The target is a sensory transduction regulator from Caballeronia, or possibly one domain of it. The site is a stretch of β-strands and adjoining loops, where hydrophobic and aromatic side chains lie among acidic ones.

Target sequence: MKKTWTEDEITLDCLATHIADSGLECVTETQQIVLHTHSGIGYLVSLERERKFVRFVTYLPAAKEAMRWRKRDFEHRLNSEVFMGSFWIDGEDDLVAEYLMSYRLGLIAGQFMAILHRYASMLEHVMASKNGEGLVAFGQTPQLTGDDDVCIANLRLLG

The binder is a three-helix miniprotein of 65 residues that meets the site mainly through helices 1 and 3.

Starting sequence: DRLIKLALFGVGFVAQRSPRDPEEVKRQGLEMIYEQNPDLTPEERAEVERIVDRLAPIVLRRLAQ

Structure prediction before any mutation:
Amino acid sequence: MKKTWTEDEITLDCLATHIADSGLECVTETQQIVLHTHSGIGYLVSLERERKFVRFVTYLPAAKEAMRWRKRDFEHRLNSEVFMGSFWIDGEDDLVAEYLMSYRLGLIAGQFMAILHRYASMLEHVMASKNGEGLVAFGQTPQLTGDDDVCIANLRLLG
Amino acid sequence: DRLIKLALFGVGFVAQRSPRDPEEVKRQGLEMIYEQNPDLTPEERAEVERIVDRLAPIVLRRLAQ
């Protein structure tokens, strides 16, 4: 028997409890569930209750000194090449990745977990396969041409 | 939201480069956050510290897998 939730049963605590029961560690901070991928990329799960969406969101700092056209090109490539998610660089020069999942008709708990795992895998894919120029940082393993300076440079960009 | 974001940035970078000690991850992460954000109020610093304290051991356990 598959566990299901009706729209009215869905709360952040309900989702966090199920995530924890599946074996993933998470914490709830200021109405967002905080999770990490295998490589340590942080992502947030929240509820947009007026429109009835589960919201997955991730922030990755982008190089502040990169030209504006490179940032726009990166946004376009991610939105056109990555199967899941919407991407943009915000006014603080952070790449935002977002995925919205409707819960208006309820959710199957296994489907929620499948989407959560796919979102985490998508983030790993972005950092491993789409960030070859090092435009964004966090959770990134240095590229064959990269070194520890890539990680240090990206920490400098958080300010 | 900003404070959670800052905590994630600091903890994530430090955890990947530091020994497996949650206290060292916390200390280095907060140092970097405060250097990058000198205008944080004392209340904001306390909140960031609280969040980092919760996240540091979790991210280290995740990376250990």

All the structures and effects on binding described here come from computational prediction, not laboratory measurement. Each round makes a mutation in the baseline, the best binder so far.

We begin with L55F on helix 3, where leucine rests against the target's Val34. According to the prediction, it makes the binder far worse at holding the target. No reliable pose emerges, so we can only suspect that the ring is too bulky.

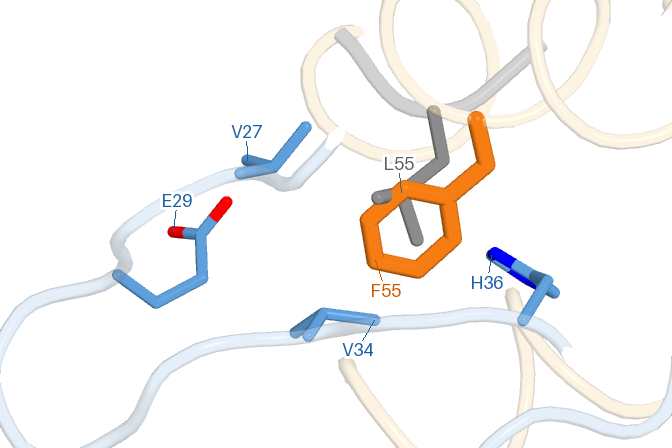
L55F beside target Val34 and His36, with the old side chain gray, the new one orange and target residues blue. The close-ups each come from a single predicted structure, whose polar contacts are dashed; the text follows the consensus of the predictions, so the two can differ.

V59I enlarges a helix 3 valine that touches the target's His36. Introduce it and you get a decline in predicted binding. Isoleucine keeps that contact and reaches target Gly40, while binder Ile4 picks up target Gln32. These gains do not explain the decline.

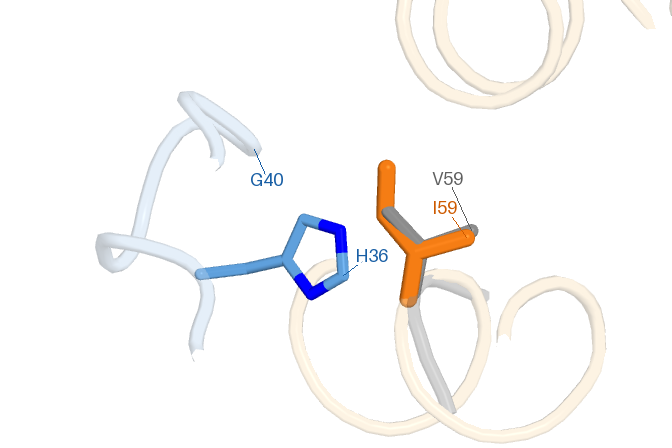
V59I with target His36 and Gly40.

R54F replaces a helix 3 arginine that lies across the target's Val27 and Glu29, forming a salt bridge to the latter and a hydrogen bond to the Thr28 backbone. Modelled binding moves sharply downward. The binder cannot be placed with confidence; perhaps a rigid ring fits this strand poorly.

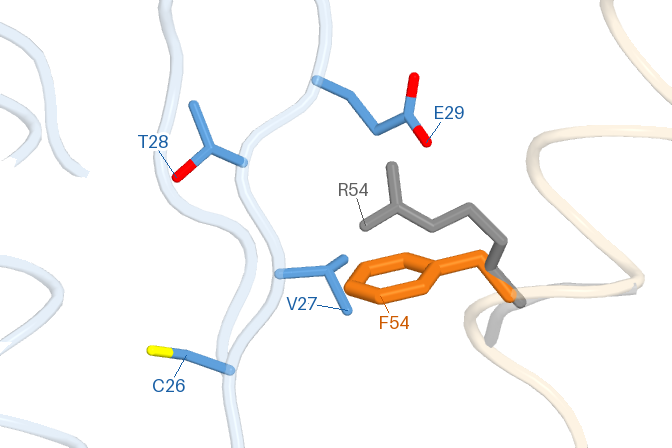
R54F overlaid on the baseline pose, with target Val27, Thr28 and Glu29.

On helix 1, G12P changes a glycine that only grazes the target's Phe138. The complex is predicted to form far less readily. There is no trustworthy pose, but proline lacks a backbone amide hydrogen and probably distorts the helix.

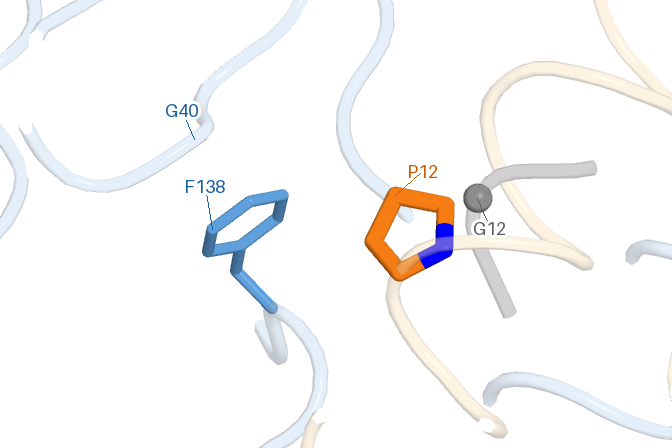
G12P with target Gly40 and Phe138.

K5F swaps out a helix 1 lysine that leans on the target's Tyr59 and pairs with its Glu92 and Asp94. The prediction has this binder holding the target much less well. It finds no convincing pose, plausibly because phenylalanine offers those carboxylates no positive charge.

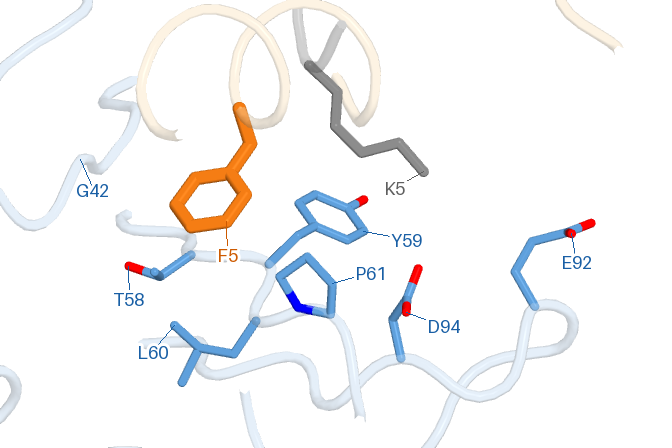
K5F with target Tyr59, Glu92 and Asp94.

A turn further along, L8Y alters a leucine seated against the target's Leu44. What you get is weaker computed binding. Tyrosine retains that contact, adds target Gly42 and hydrogen-bonds to the target's Tyr59 backbone, while binder Phe9 loses target Asp94. Accommodating the larger, more polar group may cost more than the hydrogen bond returns.

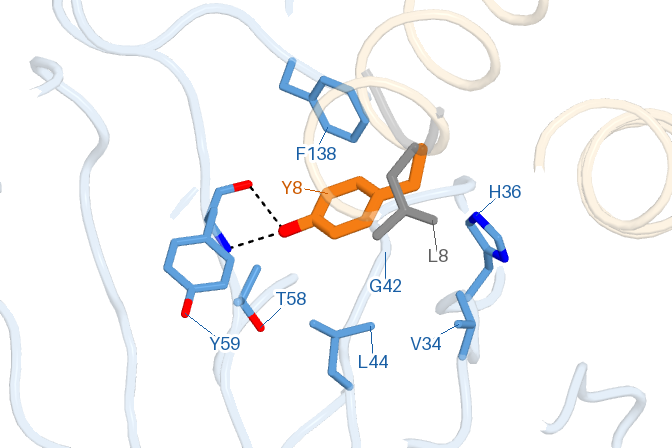
L8Y with target Gly42, Leu44 and Tyr59.

Still on the starting design, L63V shortens a leucine near the end of helix 3 that contacts the target's loop residue Ser39. Per the model, binding moves strongly upward, and this becomes the baseline. Valine keeps the same partner. Binder Gln16 shifts its hydrogen bond from the backbone of target Ser39 to that of Phe138, and binder Ile51 meets target Glu29. A shorter side chain may let the helices settle better against the site.

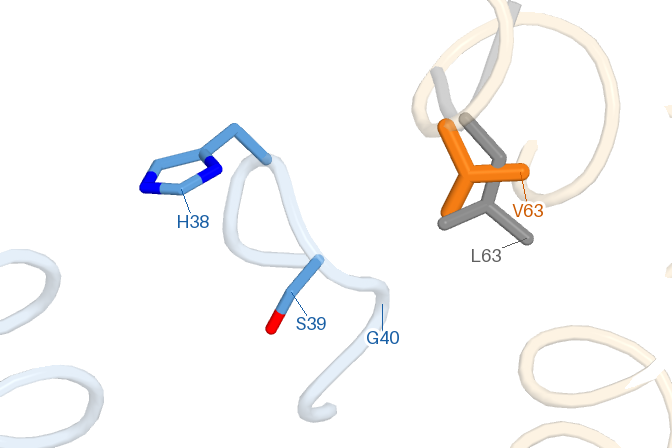
L63V with target His38, Ser39 and Gly40.

G12A adds a methyl to the helix 1 glycine, which now skims the target's Gly40, Phe138 and Gly139. The complex is expected to form more readily, so G12A joins L63V in the baseline. Alanine sits against Phe138, and new salt bridges link binder Arg2 to target Glu92 and binder Lys5 to target Asp90, although the recently gained Gln16 hydrogen bond and Ile51 contact disappear. The methyl probably fills a small gap and, unlike proline, supports the helix.

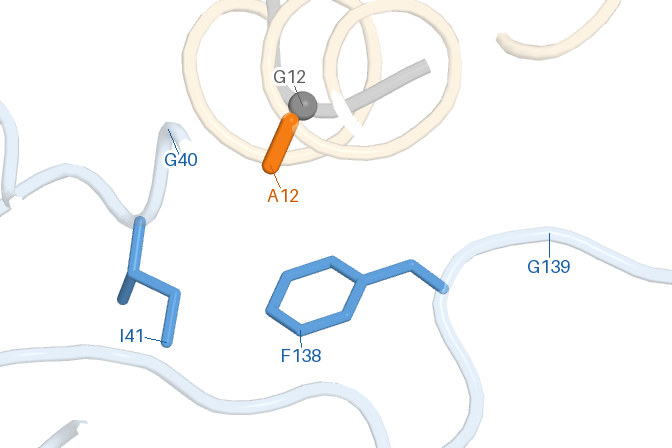
G12A with target Gly40, Phe138 and Gly139.

I58V trims a helix 3 isoleucine lying on the target's Glu25 and Val27. By the prediction, the binder is about as good at holding the target, and the baseline stands. Valine reaches both partners, suggesting that the missing methyl contributes little.

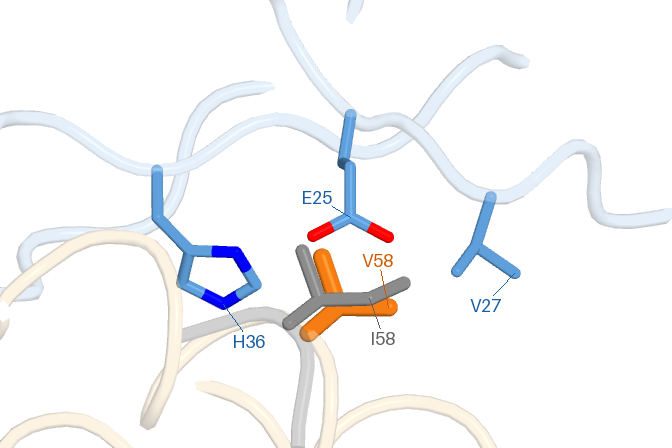
I58V with target Glu25 and Val27.

L8A cuts back the helix 1 leucine, which in this baseline touches the target's Gly42 and Leu44. The result is a steep decline in predicted binding. Alanine only brushes target His36, the pose shifts, and binder Phe9 comes off target Tyr59. Leucine's bulk seems to seat helix 1 on the strands.

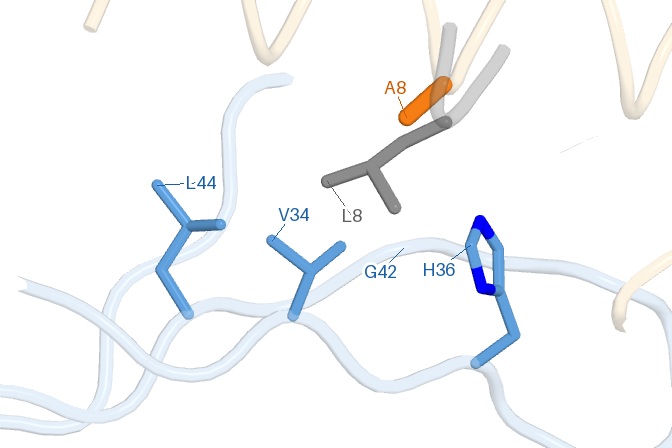
L8A with target His36, Gly42 and Leu44.

On helix 2, Q36R replaces a glutamine in marginal contact with the target's Lys64, Gly139 and Gln140. Computed binding moves downward. Arginine hydrogen-bonds to target Thr141, but the salt bridges from binder Arg2 to target Glu92 and binder Lys5 to target Asp90 vanish. A positive charge near Lys64 may be unfavorable.

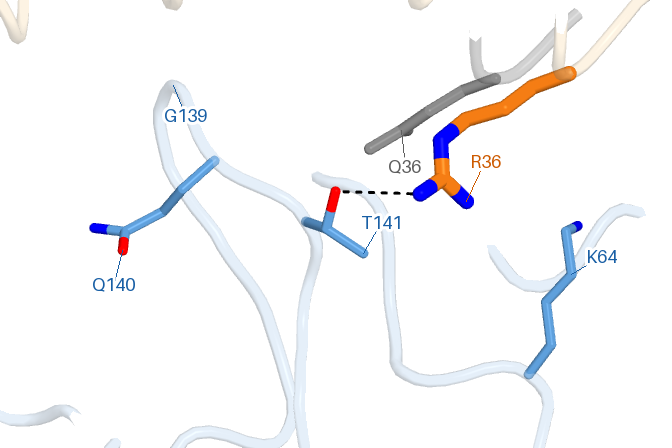
Q36R with target Lys64, Gly139, Gln140 and Thr141.

V11T puts a hydroxyl on helix 1, where valine scarcely reaches the target's His36. The modelled complex forms about as readily, and valine stays. Threonine is just as peripheral, which may be why it is tolerated, even though binder Phe13 loses target Phe138 and binder Arg61 no longer lies against target Glu25.

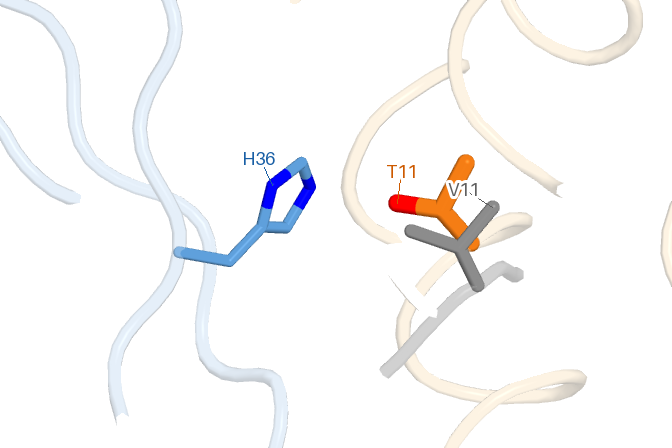
V11T with target His36.

K5R exchanges the helix 1 lysine, now touching the target's Tyr59 and pairing with its Asp90, Glu92 and Asp94. The predicted hold is essentially no better or worse, so lysine remains. Arginine keeps all these partners except Glu92, and the conserved charge is probably what counts.

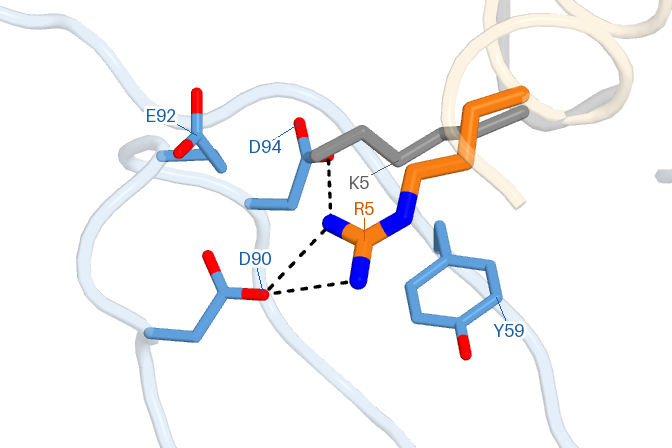
K5R with target Tyr59, Asp90, Glu92 and Asp94.

I58M puts a longer, flexible chain in place of the isoleucine over the target's Glu25 and Val27. You get no real shift in computed binding, and it is not carried forward. Methionine adds target Cys26 and Val34 to those contacts, so extra reach here apparently buys little.

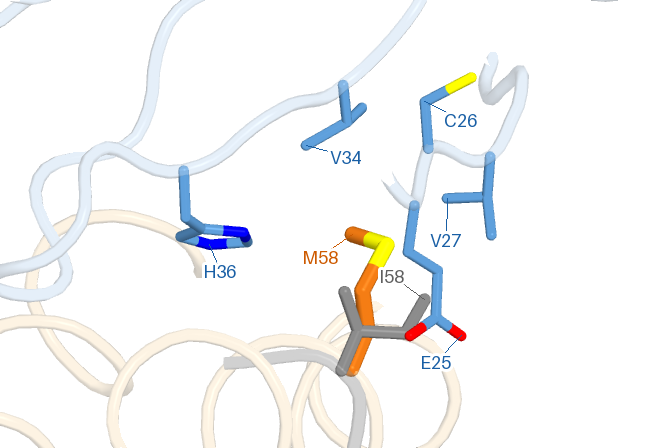
I58M with target Glu25, Cys26, Val27 and Val34.

K5I substitutes a branched hydrocarbon for the lysine between the target's Tyr59 and its acidic cluster. Per the model, binding falls far below the baseline. As with phenylalanine, no dependable pose appears. Since arginine is tolerated, loss of the positive charge is the likely common cause.

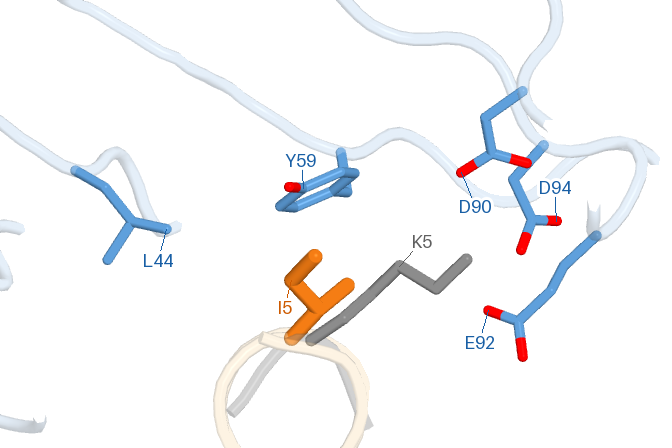
K5I overlaid on the baseline pose, with target Tyr59, Asp90, Glu92 and Asp94.

R54M removes the charge from the helix 3 position that engages the target's Val27, Thr28 and Glu29. The complex is predicted to form about as readily, leaving the baseline unchanged. Methionine lies along Val27 and Glu29 without the salt bridge or hydrogen bond. A long, flexible shape therefore seems more important than charge, which fits R54F, though that was tried on an earlier baseline.

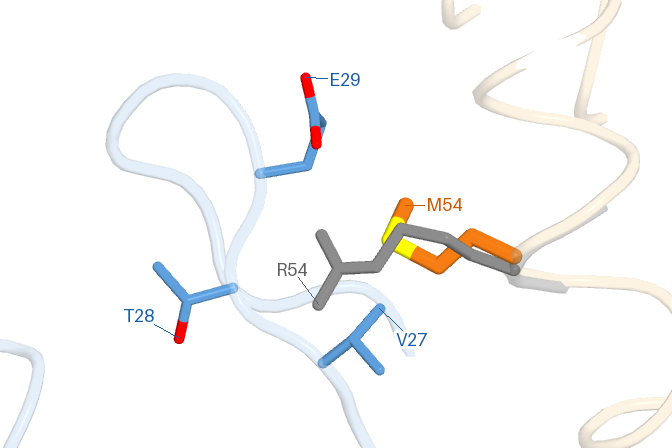
R54M with target Val27, Thr28 and Glu29.

L8I moves the branch point of the leucine facing the target's Gly42 and Leu44. According to the prediction, the binder holds the target less well. Isoleucine keeps both contacts and adds target Val34, but binder Phe13, Met32 and Val59 lose target Phe138, Gly139 and Gly40, respectively. Taken with tyrosine and alanine, this suggests that leucine's particular shape matters.

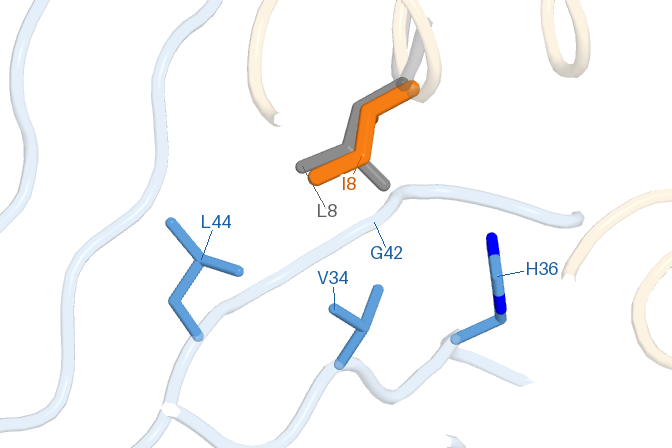
L8I with target Val34, Gly42 and Leu44.

V63A shrinks the helix 3 valine resting on the target's Ser39. Make this mutation and modelled binding drops a long way. Alanine has no persistent target contact, and binder Phe13 and Val59 lose target Phe138 and Gly40, respectively. It is probably too short to reach the loop, where leucine may be too long to fit comfortably.

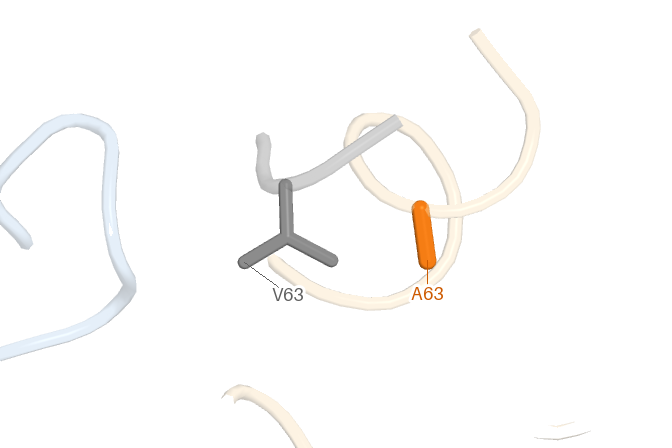
V63A with the baseline binder overlaid on the new pose and no target residue near enough to draw.

The best design carries L63V and G12A, and is predicted to bind far better than the start, with a confidently modelled interface.

Final sequence: DRLIKLALFGVAFVAQRSPRDPEEVKRQGLEMIYEQNPDLTPEERAEVERIVDRLAPIVLRRVAQ

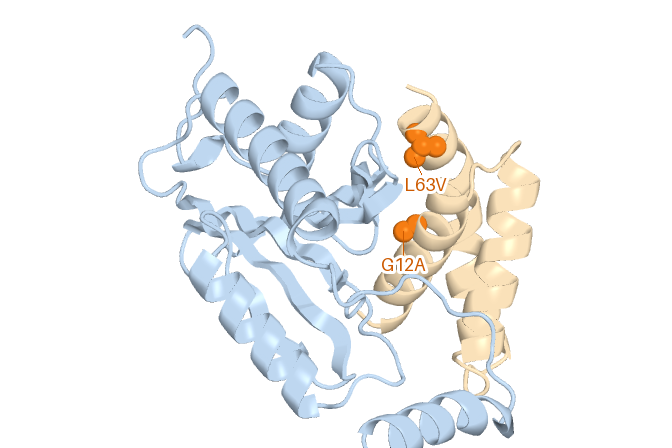
The final complex, with the target pale blue, the binder pale orange and the G12A and L63V side chains as orange spheres.

On helix 1, the predictions favor lysine or arginine at position 5, facing the target's Asp90, Glu92 and Asp94, leucine at 8 against its Gly42 and Leu44, and alanine at 12 against its Phe138. Binder Phe9 covers target Tyr59, Leu60 and Pro61, and on helix 3 binder Arg62 hydrogen-bonds to the target's His36 backbone, though neither is tested by mutation.

Along helix 3, they favor a long, flexible chain at 54 over the target's Val27 and Glu29, leucine at 55 and valine at 59 around its His36, and valine at 63 against its Ser39. Position 58 accepts several aliphatic shapes, and position 11 on helix 1 tolerates threonine.

The predictions argue against hydrophobic replacements at 5, proline at 12, arginine at 36, aromatic rings at 8, 54 or 55, isoleucine at 8 or 59, and alanine at 8 or 63. Across this site, they reward matching size, shape and charge more consistently than simply adding contacts.